Student: The target is a winged helix-turn-helix transcriptional regulator from Vagococcus: MAKNTCDVDLIHQEDVAFCKEEIEKVALESVLKKFKLIADEKRFKILYSLSLEKELCVCDIANILDSSIATASHHLQQLKKIGAVDHRQKGKMLYYSIKNQELVQLIQLGISLQEGE

The starting design is a 74-residue minibinder: SPEKERLKRAARDKLGNFIRVARENGERNLAAVHDAFFDFDMAVLRFRDVADDDDDDDVDFFDDVFERADRALQ

Modelled complex:
């Protein structure tokens, strides 16, 4: 017997307004930039490799990619820009490691979709 | 900031040096070319450490340089 205790138009309007307000709080451009950078074959390989080995030098990364040091450096600079990796210098060699473990989790979820069902 | 402008200028100076070394040495002295590239790469990293959203054009410029350097180094 308890039917429609709420105004349907009012309920829908409140839901729409709430979603719009929550979306405006998201730095959407920044978030999408991260997804676009990860959705690259070479950058994905770098992040996955660094999740398997705690630290890799730029030369090792170039060899993993079958690419030049310039290519590897380019992708690593892009990943550093979004806060995905950190570097340290030892002599004339740069070493890179994961900075943002949440991005590693995102990559692993992406791999599990491949396995999926 | 004065430090940010100094690091940006240093990165541009190392780029100029890398280009000169690559042109003068090419295949004959790859070690010199790679050493000059390392200096450029490190200078860009130092600039990126202090760069903010106002520096996006400069960051994009260096990103474009890295893409072109890949073709040049082959």
């Amino acid at each position: 017997m308890a039917k429609n205790t709420c105004d349907v138009d009012l309920i829908h309007q409140e839901d729409v307004a709430f979603c719009k307000e929550e979306i405006e709080k998201v730095a959407l451009e920044s978030v999408l930039k991260k997804f676009k950078l990860i959705a690259d074959e070479k950058r994905f390989k770098i992040l996955y490799s660094l999740s398997l080995e705690k630290e890799l030098c730029v030369c090792d990364i170039a060899n993993i990619l079958d690419s030049s040091i310039a290519t590897a450096s380019h992708h690593l600079q892009q990943l550093k820009k979004i806060g995905a990796v950190d570097h340290r210098q030892k002599g004339k060699m740069l070493y890179y490691s994961i900075k943002n473990q949440e991005l590693v989790q995102l990559i692993q979820l992406g791999i599990s979709l491949q396995e999926g069902e | 900031s004065p430090e940010k402008e100094r690091l940006k200028r240093a990165a541009r100076d190392k780029l100029g040096n890398f280009i000169r070394v690559a042109r003068e040495n090419g295949e004959r002295n790859l070690a010199a070319v790679h050493d000059a590239f390392f200096d450029f790469d490190m200078a860009v990293l130092r600039f990126r450490d202090v760069a903010d959203d106002d520096d996006d054009d400069d960051v994009d410029f260096f990103d474009d340089v890295f893409e072109r350097a890949d073709r040049a180094l082959q």

Where do they meet?

Tutor: The binder's second and third helices lie against the target's helical stretch from I69 to K81, with S68 just before it. The second also reaches a strand-and-loop patch that includes H87, Q89, K92, M93 and L94. Every structure and outcome here is a computed prediction, not a laboratory measurement.

Student: The binder's F37 rests against the target's I69, A70 and S73. Is F37I predicted to compromise recognition of the target?

Tutor: No, predicted recognition improves, so this becomes the working design. Isoleucine keeps I69 and A70 but gives up S73, while the binder's H34 now reaches the target's M93, and its R48 reaches K81. The smaller hydrophobic side chain may let the helix settle differently.

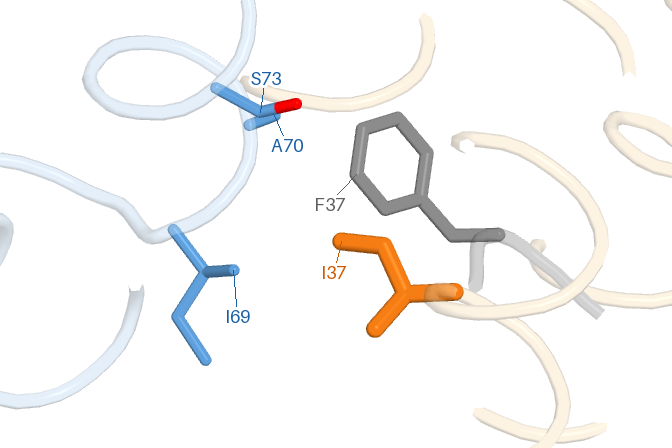
F37I beside the target's I69, A70 and S73, with the old side chain gray, the new one orange and target residues blue. The close-ups each come from a single predicted structure, whose polar contacts are dashed; a bond that most other predictions lack is treated as absent in the text.

Student: The binder's M42 touches the target's L94, and its D70 hydrogen-bonds to S68 and T71. Would we expect better or worse binding after M42S/D70F?

Tutor: Much worse, with no reliable placement of the binder. Serine offers L94 little hydrophobic surface, and phenylalanine cannot hydrogen-bond like aspartate. Either could be responsible.

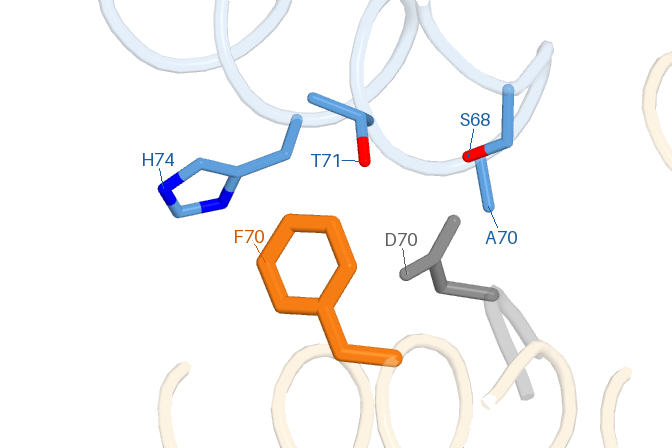
D70F with the target's S68, A70, T71 and H74.

Student: The binder's R48 hydrogen-bonds to the target's H74 and Q77, lies along Q77 and K81, and has a backbone hydrogen bond with K81. What is your verdict on R48Y: a help, a hindrance or neither?

Tutor: A predicted hindrance, and the binding arrangement becomes uncertain. A rigid tyrosine probably cannot match arginine's flexible reach and multiple hydrogen-bond donors.

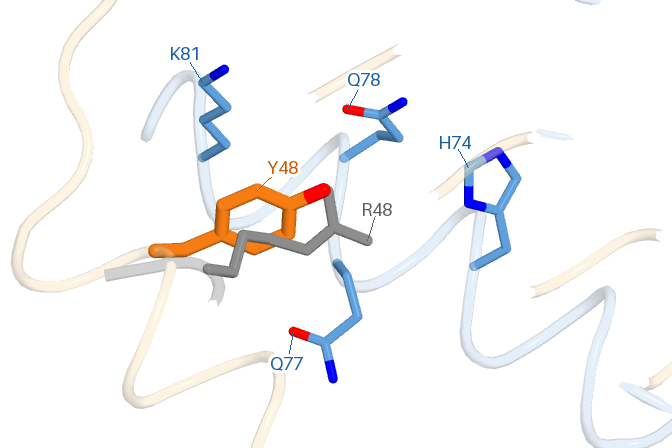
R48Y with the target's H74, Q77, Q78 and K81.

Student: The binder's D63 only grazes the target's H74. Is the D63E mutant predicted to bind more tightly than the working design?

Tutor: No, less tightly, and its position on the target is unclear. The charge is unchanged, so the extra length may fit poorly, but such a faint contact explains little.

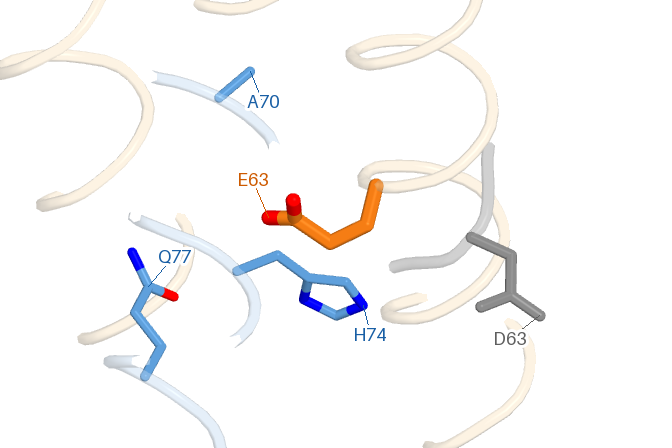
D63E laid onto the earlier design's pose, with the target's A70, H74 and Q77.

Student: The binder's D70 bonds to the target's S68 and T71, and its L73 touches S68. Assume D70E/L73I were introduced. Is binding predicted to drop?

Tutor: Yes, it is predicted to drop, leaving no dependable model of the complex. Glutamate may overshoot the hydroxyl groups that aspartate reaches, or the branched isoleucine may sit badly in the helix.

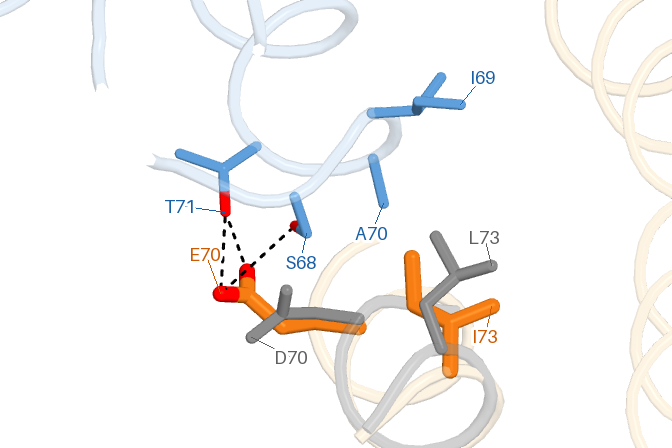
D70E/L73I with the target's S68, I69, A70 and T71.

Student: The binder's F38 nestles among the target's Q89, K92, M93 and L94. Does F38I/D70Q, which again alters the partner of S68 and T71, compromise predicted recognition?

Tutor: Yes, severely, and the binder finds no convincing placement. One edit removes a broad ring, and the other swaps a short acid for a longer neutral amide. Their effects cannot be separated here.

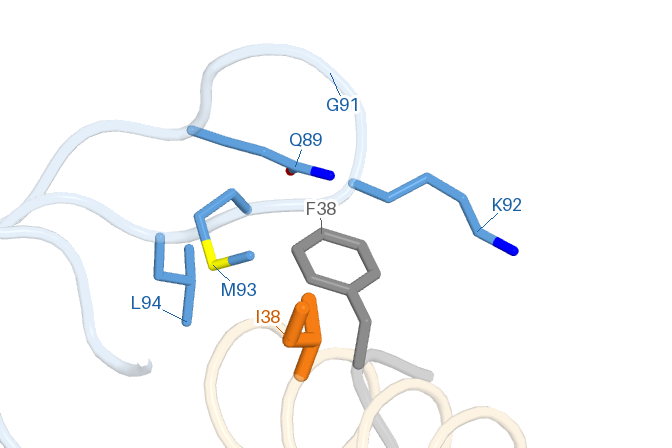
F38I with the target's Q89, G91, K92, M93 and L94.

Student: The binder's D41 hydrogen-bonds to the target's S73 and has a backbone hydrogen bond with Q77. Should binding be better or worse after D41T?

Tutor: Worse, the prediction suggests, with the docking left in doubt. Threonine is polar too, but its hydroxyl is probably a poor substitute for a carboxylate accepting a bond from S73.

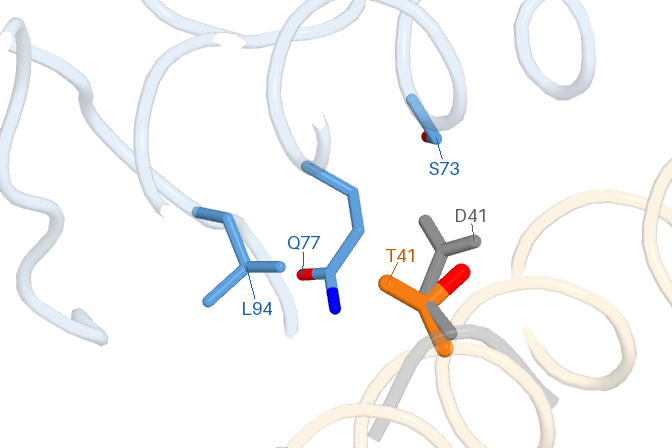
D41T with the target's S73, Q77 and L94.

Student: Back to the binder's F38, in the patch around the target's K92 and L94. Is F38N alone a help, a hindrance or neither?

Tutor: A large hindrance to predicted binding, and no trustworthy arrangement emerges. Small, polar asparagine presumably cannot cover L94 and the carbon chain of K92 as the ring does.

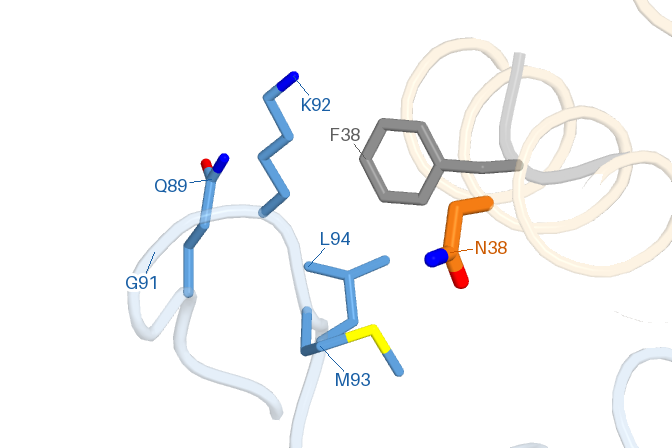
F38N with the target's Q89, G91, K92, M93 and L94.

Student: The binder's F47 has no lasting contact with the target. Is the F47A mutant expected to bind more tightly than the working design?

Tutor: Yes, far more tightly in the prediction, so the working design now carries F37I/F47A. Alanine makes no contact either, but the binder's V44 now touches the target's Q77, D63 hydrogen-bonds to H74, and F66 reaches A70, while H34 leaves M93. Removing the bulky ring perhaps lets the binder's helices seat better.

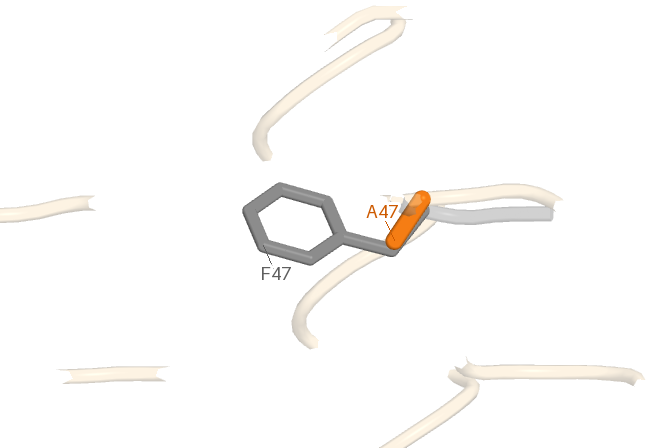
F47A, with no target residue close enough to draw.

Student: The binder's D70 still bonds to the target's S68 and T71. Suppose D70Y were introduced by itself. Is binding predicted to drop?

Tutor: Yes, steeply, and the binder's placement becomes unreliable. This isolates position 70. Together with the paired edits there, it suggests that those hydroxyl groups suit a short carboxylate.

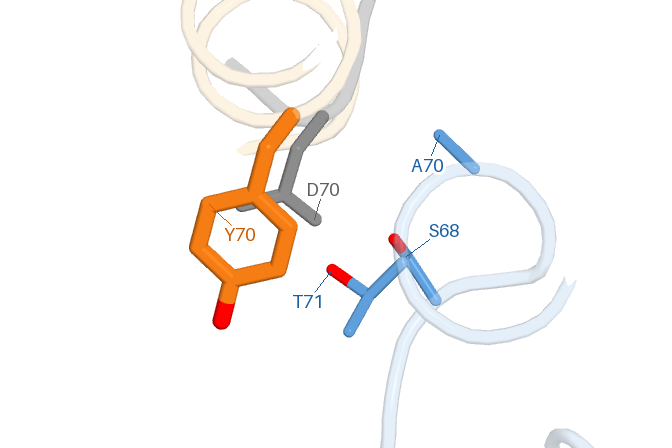
D70Y laid onto the earlier design's pose, with the target's S68, A70 and T71.

Student: The binder's A11, in the first helix, makes no regular target contact. Does A11V compromise recognition?

Tutor: Yes, predicted recognition suffers. Valine stays off the target too, so contacts give no explanation. It favors helices less than alanine does and might disturb the fold.

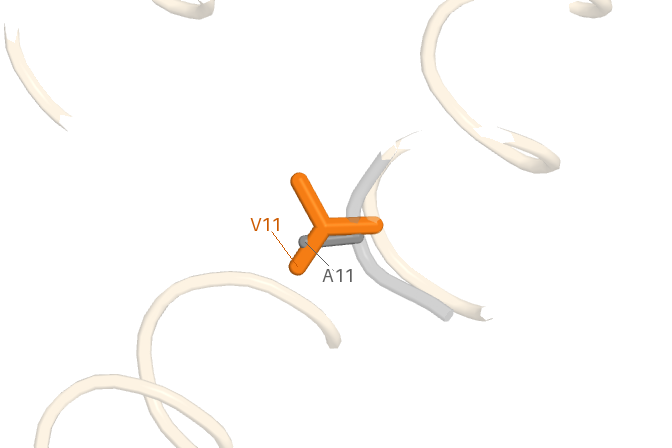
A11V, with no target residue near enough to show.

Student: The binder's V44 leans on the target's Q77. Would predicted binding be better or worse after V44I?

Tutor: Much worse. Isoleucine still touches Q77, and the binder's L45 gains H87, but D41 loses a hydrogen bond to Q77 and R48 stops lying against K81. One extra methyl group seems enough to displace its neighbors.

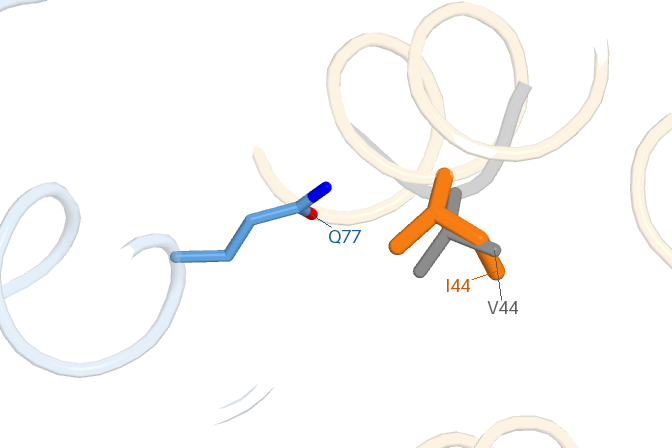
V44I with the target's Q77.

Student: With the binder's F38 against the target's Q89, K92, M93 and L94, and its V44 against Q77, what is your verdict on F38L/V44L?

Tutor: A major hindrance, as predicted binding goes. L38 keeps only K92 and L94, L44 hardly reaches Q77, and F66 loses A70. New contacts from the binder's D35 to K92, D41 to L94 and L45 to H87 do not compensate. Both leucines may be the wrong shape.

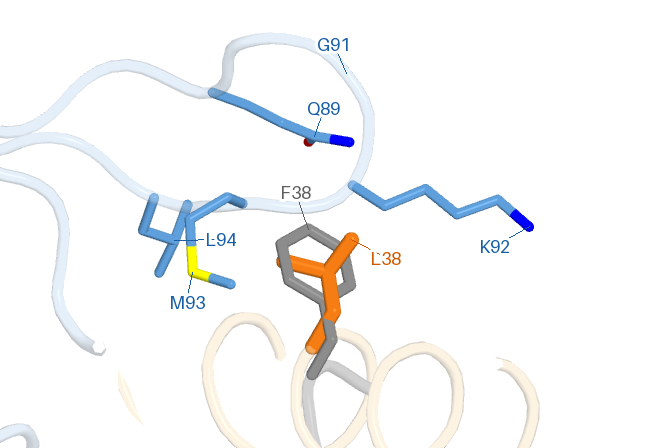
F38L with the target's Q89, G91, K92, M93 and L94.

Student: The binder's L45 touches the target's Q77 and K80, and its loop residue D54 sits near the like-charged E29. Is L45M/D54N predicted to bind more tightly than the working design?

Tutor: No, about as tightly, and the edits are not kept. Methionine holds the same partners and adds H87, and asparagine trades the repulsion for a hydrogen bond to E29, but V44 loses Q77. Gains and losses may cancel.

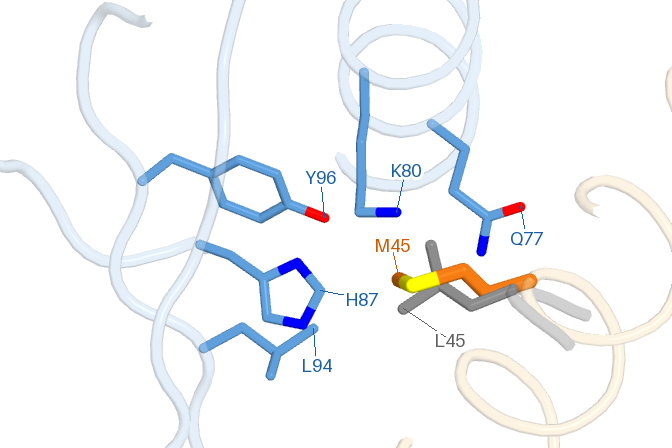
L45M with the target's Q77, K80, H87, L94 and Y96.

Student: The binder's R48 engages the target's H74, Q77 and K81, and its A51 has a backbone hydrogen bond with K81. Assume R48V/A51K. Is binding predicted to fall?

Tutor: Yes, sharply. V48 loses steady contact and K51 only brushes K81. The binder's D53 loses K81 and its salt bridge with K33, although L45 gains H87 and D54 leaves E29. Valine probably lacks the reach, and the new lysine may be repelled by K81.

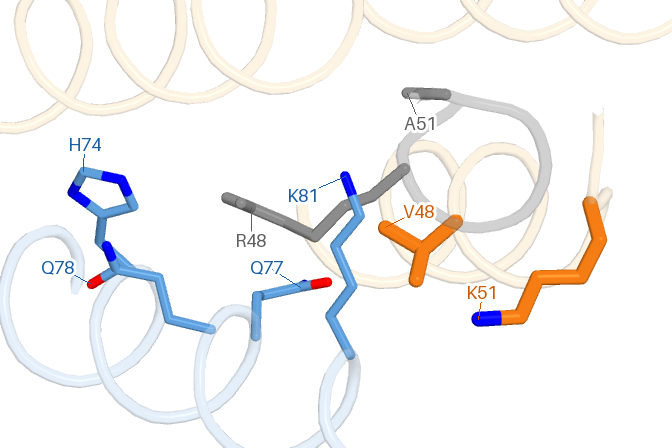
R48V/A51K with the target's H74, Q77, Q78 and K81.

Student: The binder's D13, in the first helix, has no persistent target contact. Does D13E compromise recognition?

Tutor: No, predicted recognition is essentially unaffected, and the working design keeps D13. Glutamate preserves the charge and also stays off the target, which probably explains the tolerance.

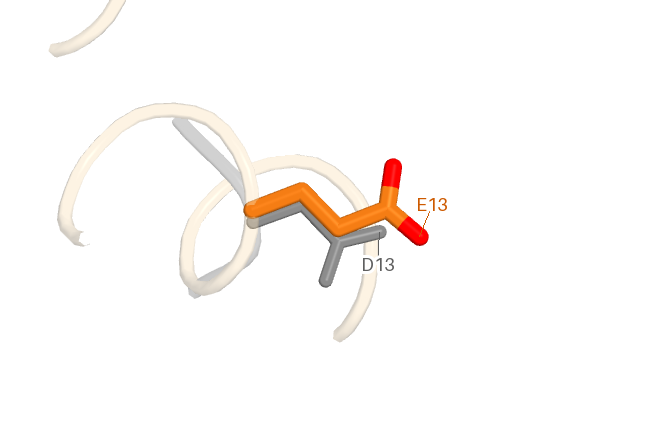
D13E, with no target residue within drawing range.

Student: The binder's I37 touches the target's I69 and A70, and its F66 spans A70, S73, H74 and Q77. Better or worse after I37A/F66L?

Tutor: Far worse in the prediction, with no credible docking. Both edits remove hydrophobic bulk from the same target helix, plausibly leaving it poorly covered, but neither can be singled out.

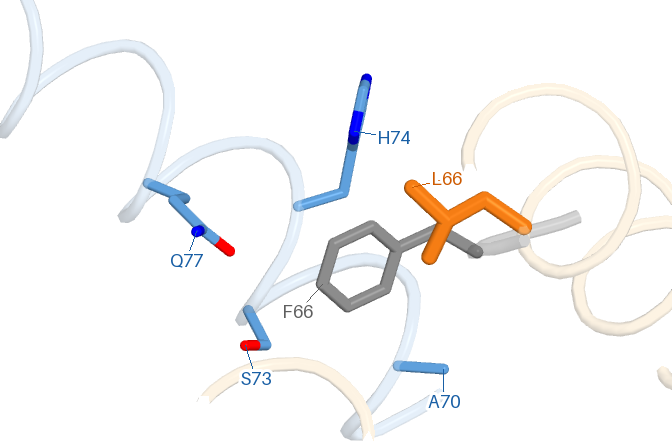
F66L with the target's A70, S73, H74 and Q77.

Student: The binder's A51 has that backbone bond with the target's K81. Is A51I a help, a hindrance or neither?

Tutor: A predicted hindrance. The bond survives and the binder's L45 gains H87, but R48 no longer lies against K81, D53 loses its salt bridge with K33, and F66 loses A70. As perhaps with lysine, a larger side chain may shift the loop.

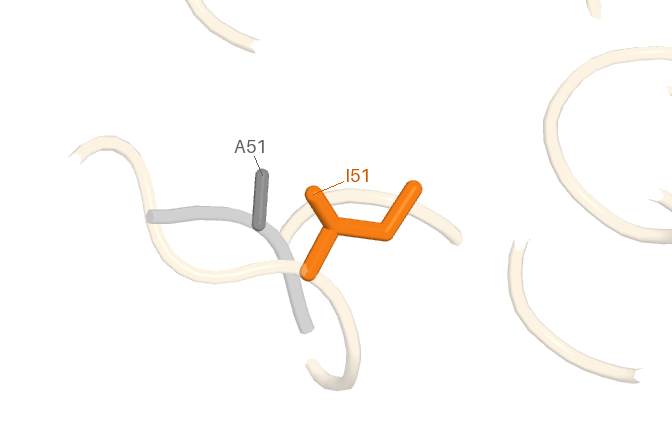
A51I, with no target residue close enough to appear.

Student: The binder's I37 rests on the target's I69 and A70, while its E67 has no stable target contact. Is I37F/E67D predicted to bind more tightly than the working design?

Tutor: Yes, more tightly, and both edits are kept. The restored ring regains S73, L45 gains H87, and D67 stays off the target. Isoleucine did better here earlier, so either F47A has changed what fits or E67D helps indirectly. This mutant cannot tell us which.

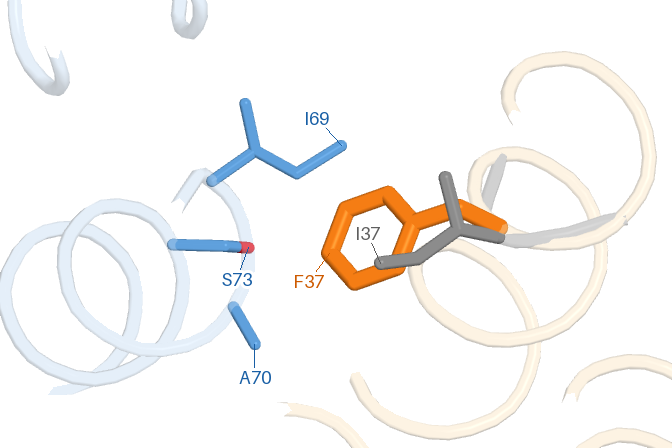
I37F with the target's I69, A70 and S73.

Student: Which design is best overall?

Tutor: This one, differing from the start only by F47A/E67D. Its interface is confidently modelled and its predicted binding is far better than the start's: SPEKERLKRAARDKLGNFIRVARENGERNLAAVHDAFFDFDMAVLRARDVADDDDDDDVDFFDDVFDRADRALQ

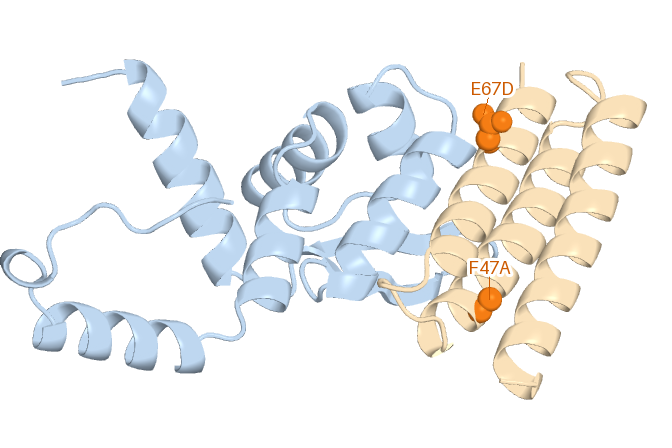
The whole final complex, with the target pale blue, the binder pale orange and side chains that differ from the start as orange spheres.

Student: So what does this target want from a binder?

Tutor: The predictions favor phenylalanine at binder position 38, covering the target's Q89, K92, M93 and L94, and sizeable hydrophobic residues along the target's helix: phenylalanine or isoleucine at 37, depending on context, and probably phenylalanine at 66. They also favor precisely placed polar groups, namely D41 for S73 and Q77, R48 for H74, Q77 and K81, D63 for H74, and D70 for S68. The binder's D39, D49 and D53 pair with the target's K92, K80 and K33, and M42 and L45 add hydrophobic contact, though none of these was edited alone.

The predictions disfavor anything larger than valine at 44 or alanine at 11 and 51, lengthening D63, and replacing F38, D41, R48 or D70. An added contact is no guarantee, since L45 reaches H87 in both improved and impaired mutants. Residues off the interface matter too: the predictions strongly favor alanine over phenylalanine at 47, where neither holds on to the target.